# Side-chain replacements in a minibinder for a leucine-rich repeat protein

The target is a leucine-rich repeat-containing protein from Candidatus Electronema aureum: MSKEEALRRIKEAAETGATELNLDFQKLTELPLELFQLTNLTCLALVHNHLTSLPPEIVQLTNLRELWLYGNPLTSPPIEIAYKGIKAIREYFAAAKEGTKE

The starting binder has 91 residues: MLKIIFELKIVEEKQSDDVVYYEIEASNGIEAALKIRFEKNYIKAYLHVLYKGKVYDFKKRFDGITKEELDLKLAKKIAKKLLEKFKKELQ

Computed backbone of the complex, before any changes:
């Protein structure tokens, strides 16, 4: 149900080159893959979804400065890292990748 | 007549010095969040509402409010103004 609305908002952002996207309250359990094509985004709001993890693809949004994650049941990255913002999240994924190369 | 009783709680997630986010606990199955972005001479307030499976978005510019002036009481007044817009859209 809300996946359809999230996809509609993502499509509109892609068509307009939007730098801000609000996906609050969309009941998302996973991020649609289409989201990671929005390389112009500087702000992404995902407040009050049902995300347990962020996919590493989130680091593909290289212009992102704000990633709002309040109200998600996140375990990966841990909440205390996620709430520090996108810089900390990028560092988390970089460290996890380095730690698993062996 | 939709009566909205609500409380605000500041969200401890910090992304920048220019934004404050509030969680809104509201009556009647209303779930909402308020984002306030500080600009040079004004603020922009964004209200996001989930009600009966639909998401509503409202925004409003408020002139003459500085970052130092914003507190929970003023944020509640701002939320109330934007929730009035939500109520109007339901009618």
């Amino acid at each position: 149900m809300s996946k359809e609305e999230a996809l509609r908002r993502i499509k509109e952002a892609a068509e307009t080159g939007a730098t801000e996207l609000n996906l609050d309250f969309q009941k998302l359990t996973e991020l649609p893959l289409e989201l990671f094509q929005l390389t112009n985004l500087t702000c992404l709001a995902l407040v009050h979804n049902h995300l347990t993890s962020l996919p590493p693809e989130i680091v593909q949004l290289t212009n992102l400065r704000e990633l709002w994650l309040y109200g998600n049941p996140l375990t990966s990255p841990p909440i205390e890292i996620a709430y520090k913002g996108i810089k900390a999240i990028r560092e988390y994924f970089a460290a996890a990748k380095e730690g698993t190369k062996e | 007549m939709l009566k909205i009783i609500f409380e605000l709680k500041i969200v401890e997630e910090k992304q920048s010095d220019d934004v404050v986010y509030y969680e809104i606990e509201a009556s009647n199955g209303i779930e909402a969040a308020l984002k306030i972005r500080f600009e040079k001479n004004y603020i922009k307030a964004y209200l996001h509402v989930l009600y009966k499976g639909k998401v509503y978005d409202f925004k409003k510019r408020f002139d003459g409010i500085t970052k130092e002036e914003l507190d929970l009481k003023l944020a509640k007044k701002i939320a109330k103004k934007l929730l009035e817009k939500f109520k109007k859209e339901l009618q």

The binder's sheet lies across target aromatics F25, W68 and Y70, near acidic E20, D24 and E66, polar N22 and basic R9. A binder loop reaches target L67, L69 and Y83. All structures and outcomes here are computational predictions, and none comes from an assay. Each design modifies the parent, the best sequence so far. Replacements always refer to the binder.

## Design 1

Binder K14 makes a backbone hydrogen bond with target Y83, V19 rests on target W68, and D57 pairs with target R9. Does K14L/V19I/D57T retain, exceed or fall short of the parent's predicted binding?

It falls short, with no reliable pose. Losing the aspartate's charge may contribute.

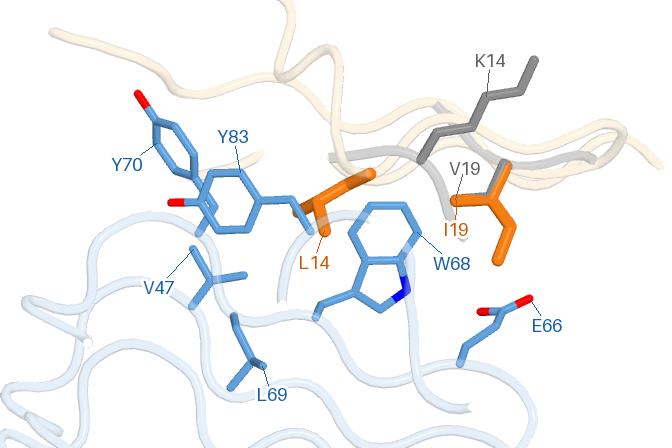
K14L and V19I are overlaid on the parent's pose near target W68 and Y83, with old side chains gray, new ones orange and target residues blue. Only one of the repeated predictions is pictured each time, with dashes for its possible hydrogen bonds; the description keeps to bonds found in a majority of the models.

## Design 2

Binder Y21 hydrogen-bonds to target D24 and touches V47 and W68. Binder E31 lies on target F25, while binder H48 bonds to target N22 and contacts D24 and F25. Which way does Y21M/E31M/H48T move predicted binding?

Sharply upward, and this becomes the parent. M21 trades the hydrogen bond for contact with target Y70, M31 covers F25, and T48 keeps the N22 bond. Binder K35 switches from target E20 to D24. Methionine plausibly suits an aromatic surface better than glutamate does, though the replacements share the credit.

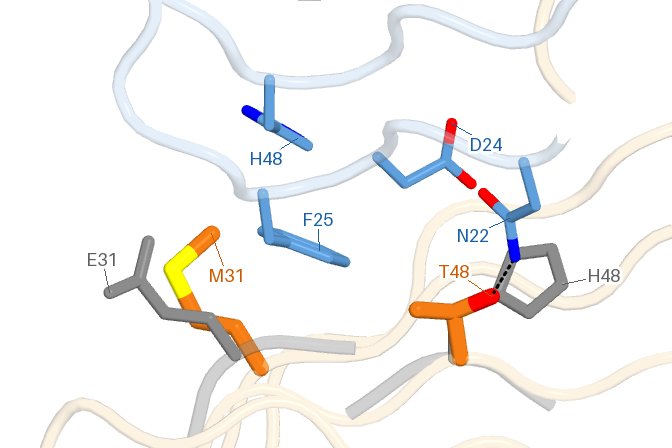
H48T and E31M are shown with target N22, D24 and F25.

## Design 3

Binder E13 bonds to the backbone of target L69 and Y70, K35 pairs with target D24, and D57 engages target R9 and N22. Would E13P/K35H/D57S strengthen the modelled grip?

No, it weakens it greatly. P13 loses steady contact, H35 offers D24 only a hydrogen bond, and S57 grazes R9. Proline's lack of a polar side chain and the two lost salt bridges are likely costs.

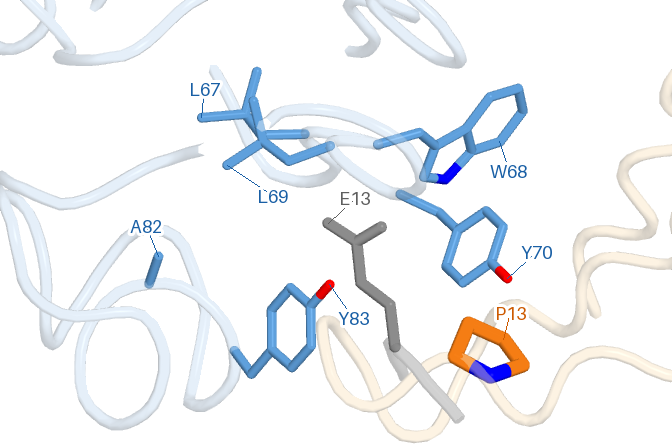
E13P is shown with target W68, L69, Y70 and Y83.

## Design 4

Binder Q15 bonds to target L67's backbone, K35 pairs with target D24, and T48 bonds to target N22. Should we expect Q15W/K35F/T48Q to boost binding?

No, expect a steep decline. The pose is uncertain, but two aromatics replacing polar side chains may leave their partners unsatisfied.

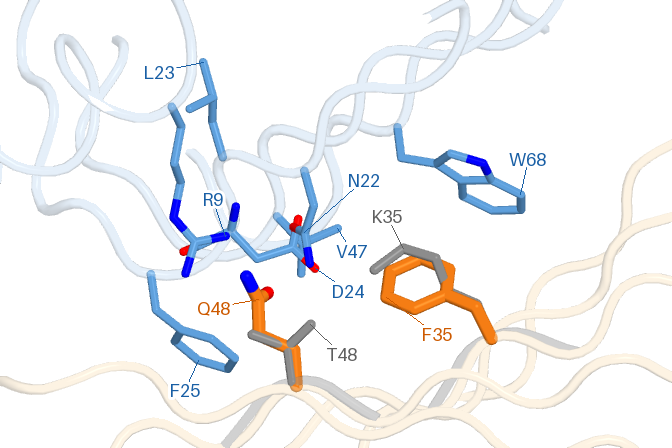
T48Q and K35F are overlaid on the parent's pose near target N22, D24, F25 and W68.

## Design 5

Binder E13 and Q15 hold the backbone of target L67, L69 and Y70, while K35 contacts target D24 and W68. Is E13V/Q15W/K35N favourable or unfavourable for predicted binding?

Strongly unfavourable, and no dependable pose emerges. Valine cannot make side-chain hydrogen bonds and asparagine has no charge, either of which could matter.

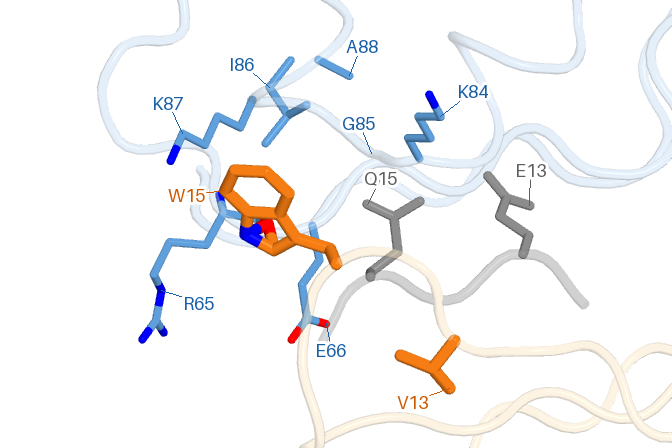
Q15W and E13V are shown with target R65, E66 and K84 through A88.

## Design 6

Binder K14 bonds to target Y83 through its backbone, M21 sits against target V47, W68 and Y70, and D57 pairs with target R9. Determine how K14S/M21W/D57K compares with the parent.

Predicted binding falls far short, without a trustworthy pose. Lysine may repel R9, and tryptophan may crowd methionine's space.

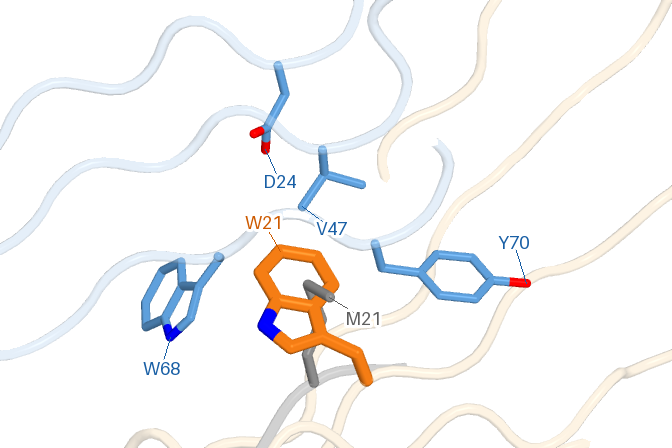
M21W is shown with target D24, V47, W68 and Y70.

## Design 7

Binder E13 bonds to the backbone of target L69 and Y70, R37 pairs with target E66, and L50 leans on target F25. In which direction does E13R/R37N/L50E shift computed binding?

Downward. R13 keeps only contact with Y70, N37 merely brushes target E20, and E50 stays on F25. The missing backbone bonds and salt bridge probably contribute.

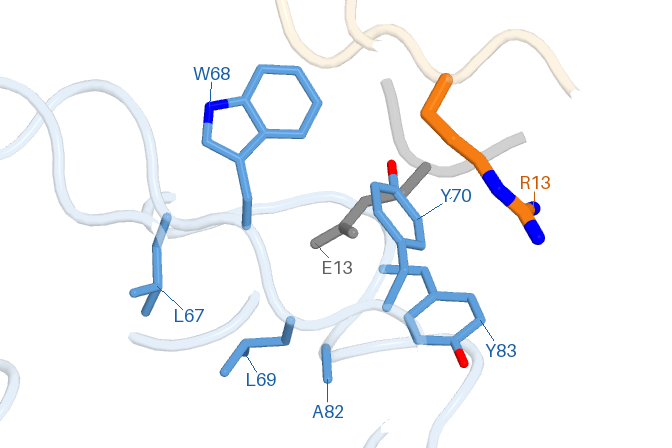
E13R is shown with target W68, L69, Y70 and Y83.

## Design 8

Binder K9 skims target Y70, Q15 bonds to target L67's backbone, and R37 pairs with target E66. Would K9Y/Q15D/R37M tighten the predicted grip?

No, it loosens it considerably, leaving the pose unresolved. The design removes a positive charge near E66 and adds a negative one, which may repel it.

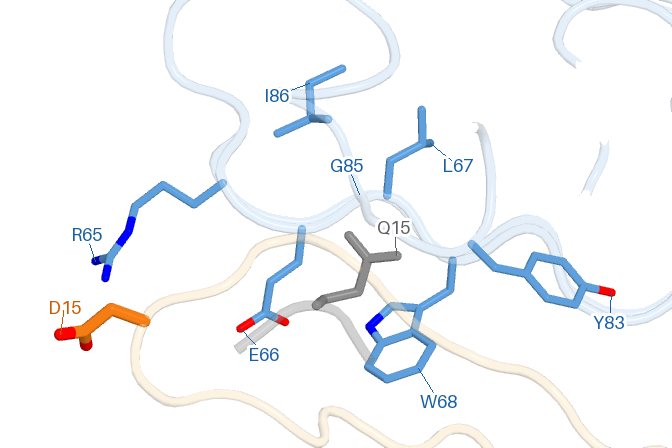
Q15D is overlaid on the parent's pose near target E66, L67 and W68.

## Design 9

Binder E13 and Q15 bond to the target backbone around W68, and V55 touches target F25. Should we expect a boost from E13I/Q15W/V55Q?

No, a large drop is predicted, with no credible pose. Hydrophobic bulk in the loop seems a poor substitute for its hydrogen bonds.

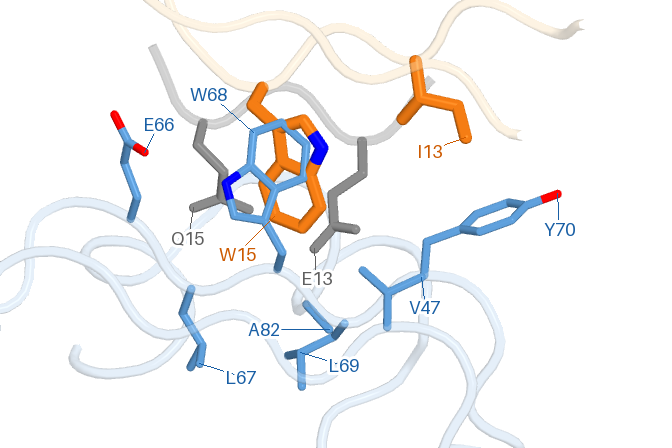
Q15W and E13I are overlaid on the parent's pose near target E66 through Y70.

## Design 10

Binder E13 bonds to the backbone of target L69 and Y70, A33 touches target F25, and helical L83 has no lasting target contact. State whether E13Q/A33V/L83F is favourable for predicted binding.

It is favourable, and becomes the parent. Q13 keeps both bonds and adds one to target L67's backbone, plausibly because an amide can donate as well as accept. V33 offers F25 a larger nonpolar side chain, while F83 stays off the interface. Binder K35 now pairs with target E66, and K14 loses its bond to target Y83. No replacement is tested alone.

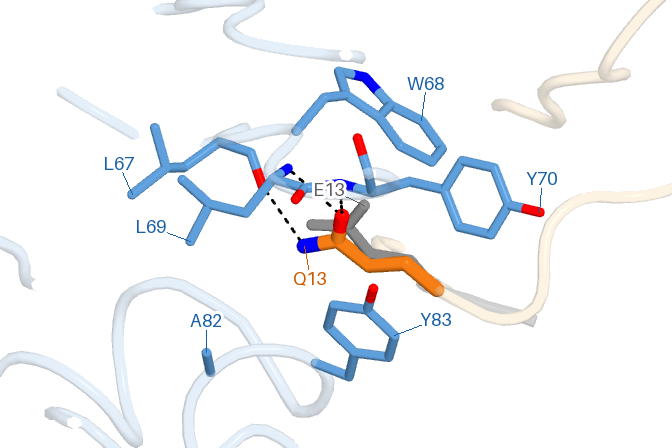
E13Q is shown with target L67, W68, L69 and Y70.

## Design 11

Binder E39 makes no steady contact, L50 rests on target F25, and D57 engages target R9 and N22. Does E39K/L50S/D57E retain, exceed or fall short of the parent's modelled binding?

It roughly retains it, so the parent stays. E57 preserves both interactions, S50 still meets F25, and K39 remains uninvolved. Either acid appears to serve at 57.

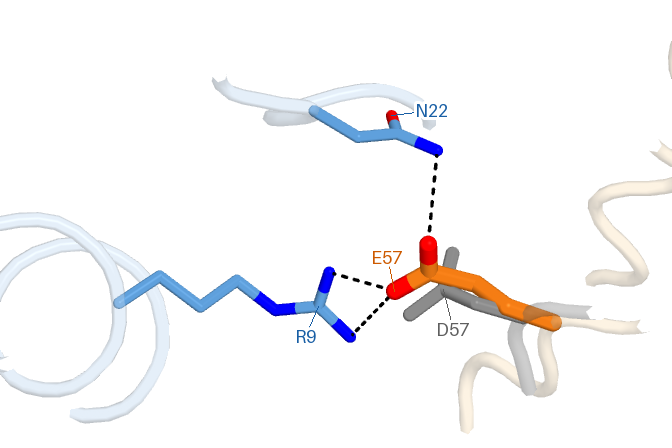
D57E is shown with target R9 and N22.

## Design 12

Binder R37 pairs with target E66, Y46 grazes target E20, and V55 touches target F25. Indicate the direction of any predicted change in binding with R37E/Y46L/V55G.

Steeply downward. E37 puts a negative charge near E20, L46 only skims target N22, and G55 lets go of F25. Repulsion and lost packing are both plausible causes.

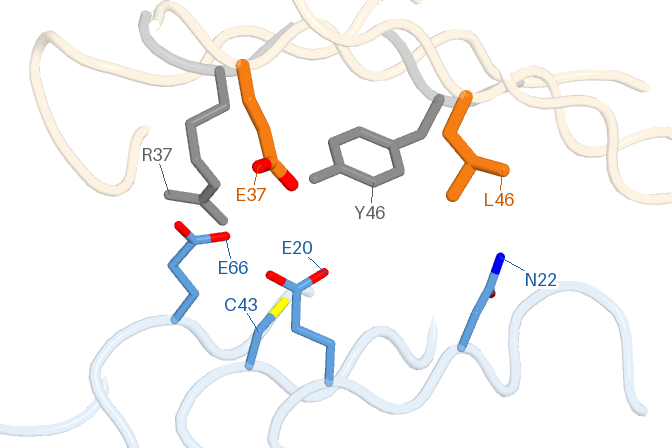
R37E and Y46L are shown with target E20, N22 and E66.

## Design 13

Binder A32 brushes target F25, L50 lies against it, and T48 bonds to target N22. Would A32Q/T48P/L50Y strengthen the computed grip?

No, it weakens it severely, and the pose is unreliable. Proline lacks threonine's hydroxyl and may distort the strand.

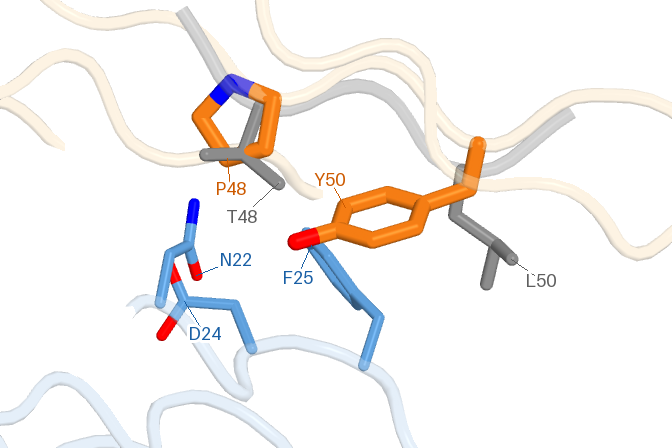
L50Y and T48P are overlaid on the parent's pose near target N22, D24 and F25.

## Design 14

Binder E12 lightly touches target Y70 and Y83, T48 bonds to target N22, and V55 meets target F25. Is E12L/T48D/V55L expected to boost binding?

No, expect a large decline. D48 keeps the N22 bond but sits near target D24, probably repelling it. L55 makes only glancing contacts, and L12 has no steady ones.

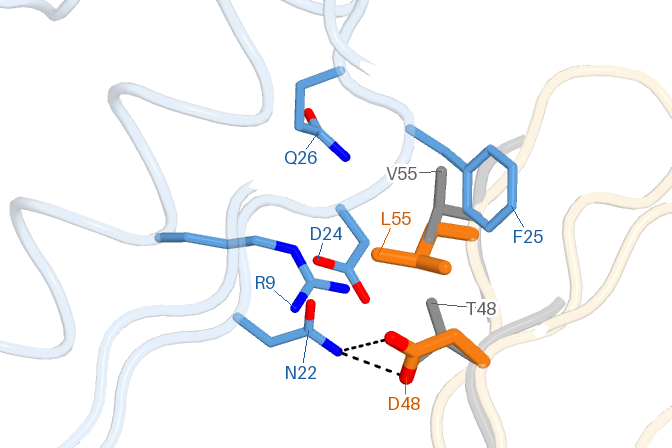
T48D and V55L are shown with target N22, D24 and F25.

## Design 15

Binder Q13 bonds to the backbone of target L67, L69 and Y70, V55 touches target F25, and D57 engages target R9 and N22. Is Q13E/V55L/D57A favourable or unfavourable in the model?

Very unfavourable. E13 has no stable contact, A57 loses R9, and L55 remains on F25. Since glutamate binds the target backbone in earlier parents, its detachment may reflect the other replacements.

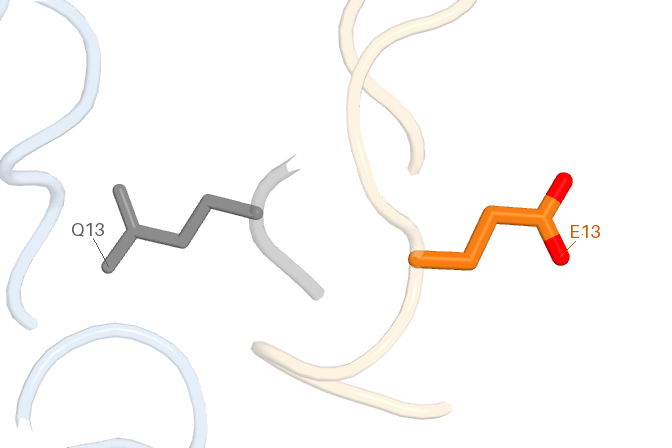
Q13E is shown with the parent laid onto the variant's pose.

## Design 16

Binder Q15 bonds to target L67's backbone, A32 skims target F25, and V55 rests on it. Determine whether Q15R/A32R/V55M matches the parent's predicted binding.

It falls far short. R15 just grazes target Y83, R32 makes no lasting contact, and M55 moves to target R9 and N22. Binder Q13 also loses its L67 and L69 bonds, suggesting that the two glutamines support each other.

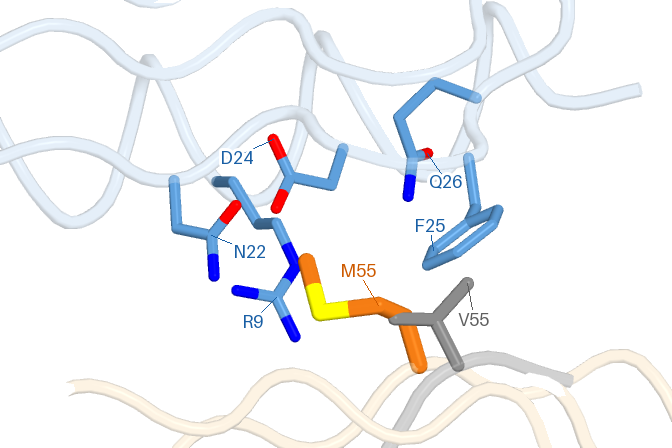
V55M is shown with target R9, N22 and F25.

## Design 17

Binder S27 has no steady target contact, V33 touches target F25, and T48 bonds to target N22. Which way does S27N/V33Y/T48R move predicted binding?

Far downward. Y33 hydrogen-bonds to target D24, R48 forms a salt bridge with it, and N27 stays uninvolved. However, binder K35 and D57 lose their salt bridges to target E66 and R9. The larger side chains may gain local contacts by displacing the sheet.

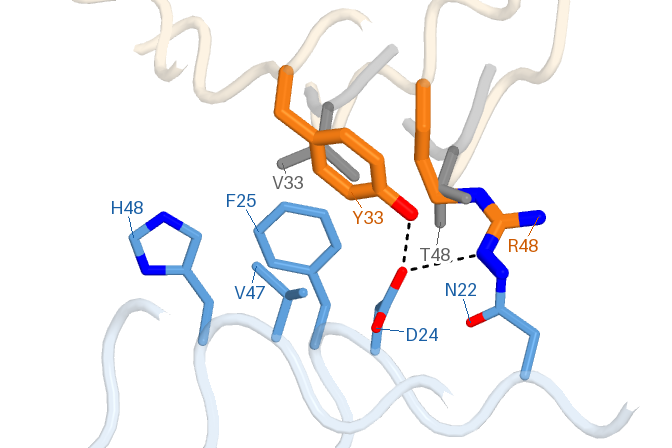
V33Y and T48R are shown with target N22, D24, F25 and V47.

## What the predictions favor

Design 10 is the best overall, with a confidently modelled interface and far better predicted binding than the start. It carries E13Q/Y21M/E31M/A33V/H48T/L83F: MLKIIFELKIVEQKQSDDVVMYEIEASNGIMAVLKIRFEKNYIKAYLTVLYKGKVYDFKKRFDGITKEELDLKLAKKIAKKLFEKFKKELQ

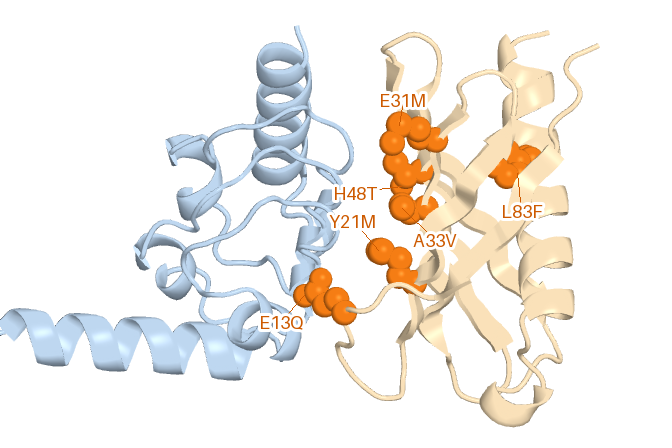
The final complex shows the target in pale blue, the binder in pale orange and side chains that differ from the start as orange spheres.

Because replacements come in groups, preferences at single positions are inferences. The predictions favor glutamines at binder positions 13 and 15, bonding to the target backbone around W68. Binder V11, V19 and M21 cover that tryptophan, and E23 bonds to target H48 and Y70.

Target F25 is best served by modest nonpolar side chains, binder M31, V33, L50 and V55, although serine at 50 appears tolerated. Small, neutral T48 bonds to target N22. Positive binder residues at 35 and 37 complement target E66, and an acid at 57 complements target R9.

The predictions argue against bulky or hydrophobic replacements at binder 13 and 15, acids at 37 or 48, proline in contact positions, and changes to V55. Above all, avoid giving up the loop's hydrogen bonds or the sheet's salt bridges, even in exchange for new contacts.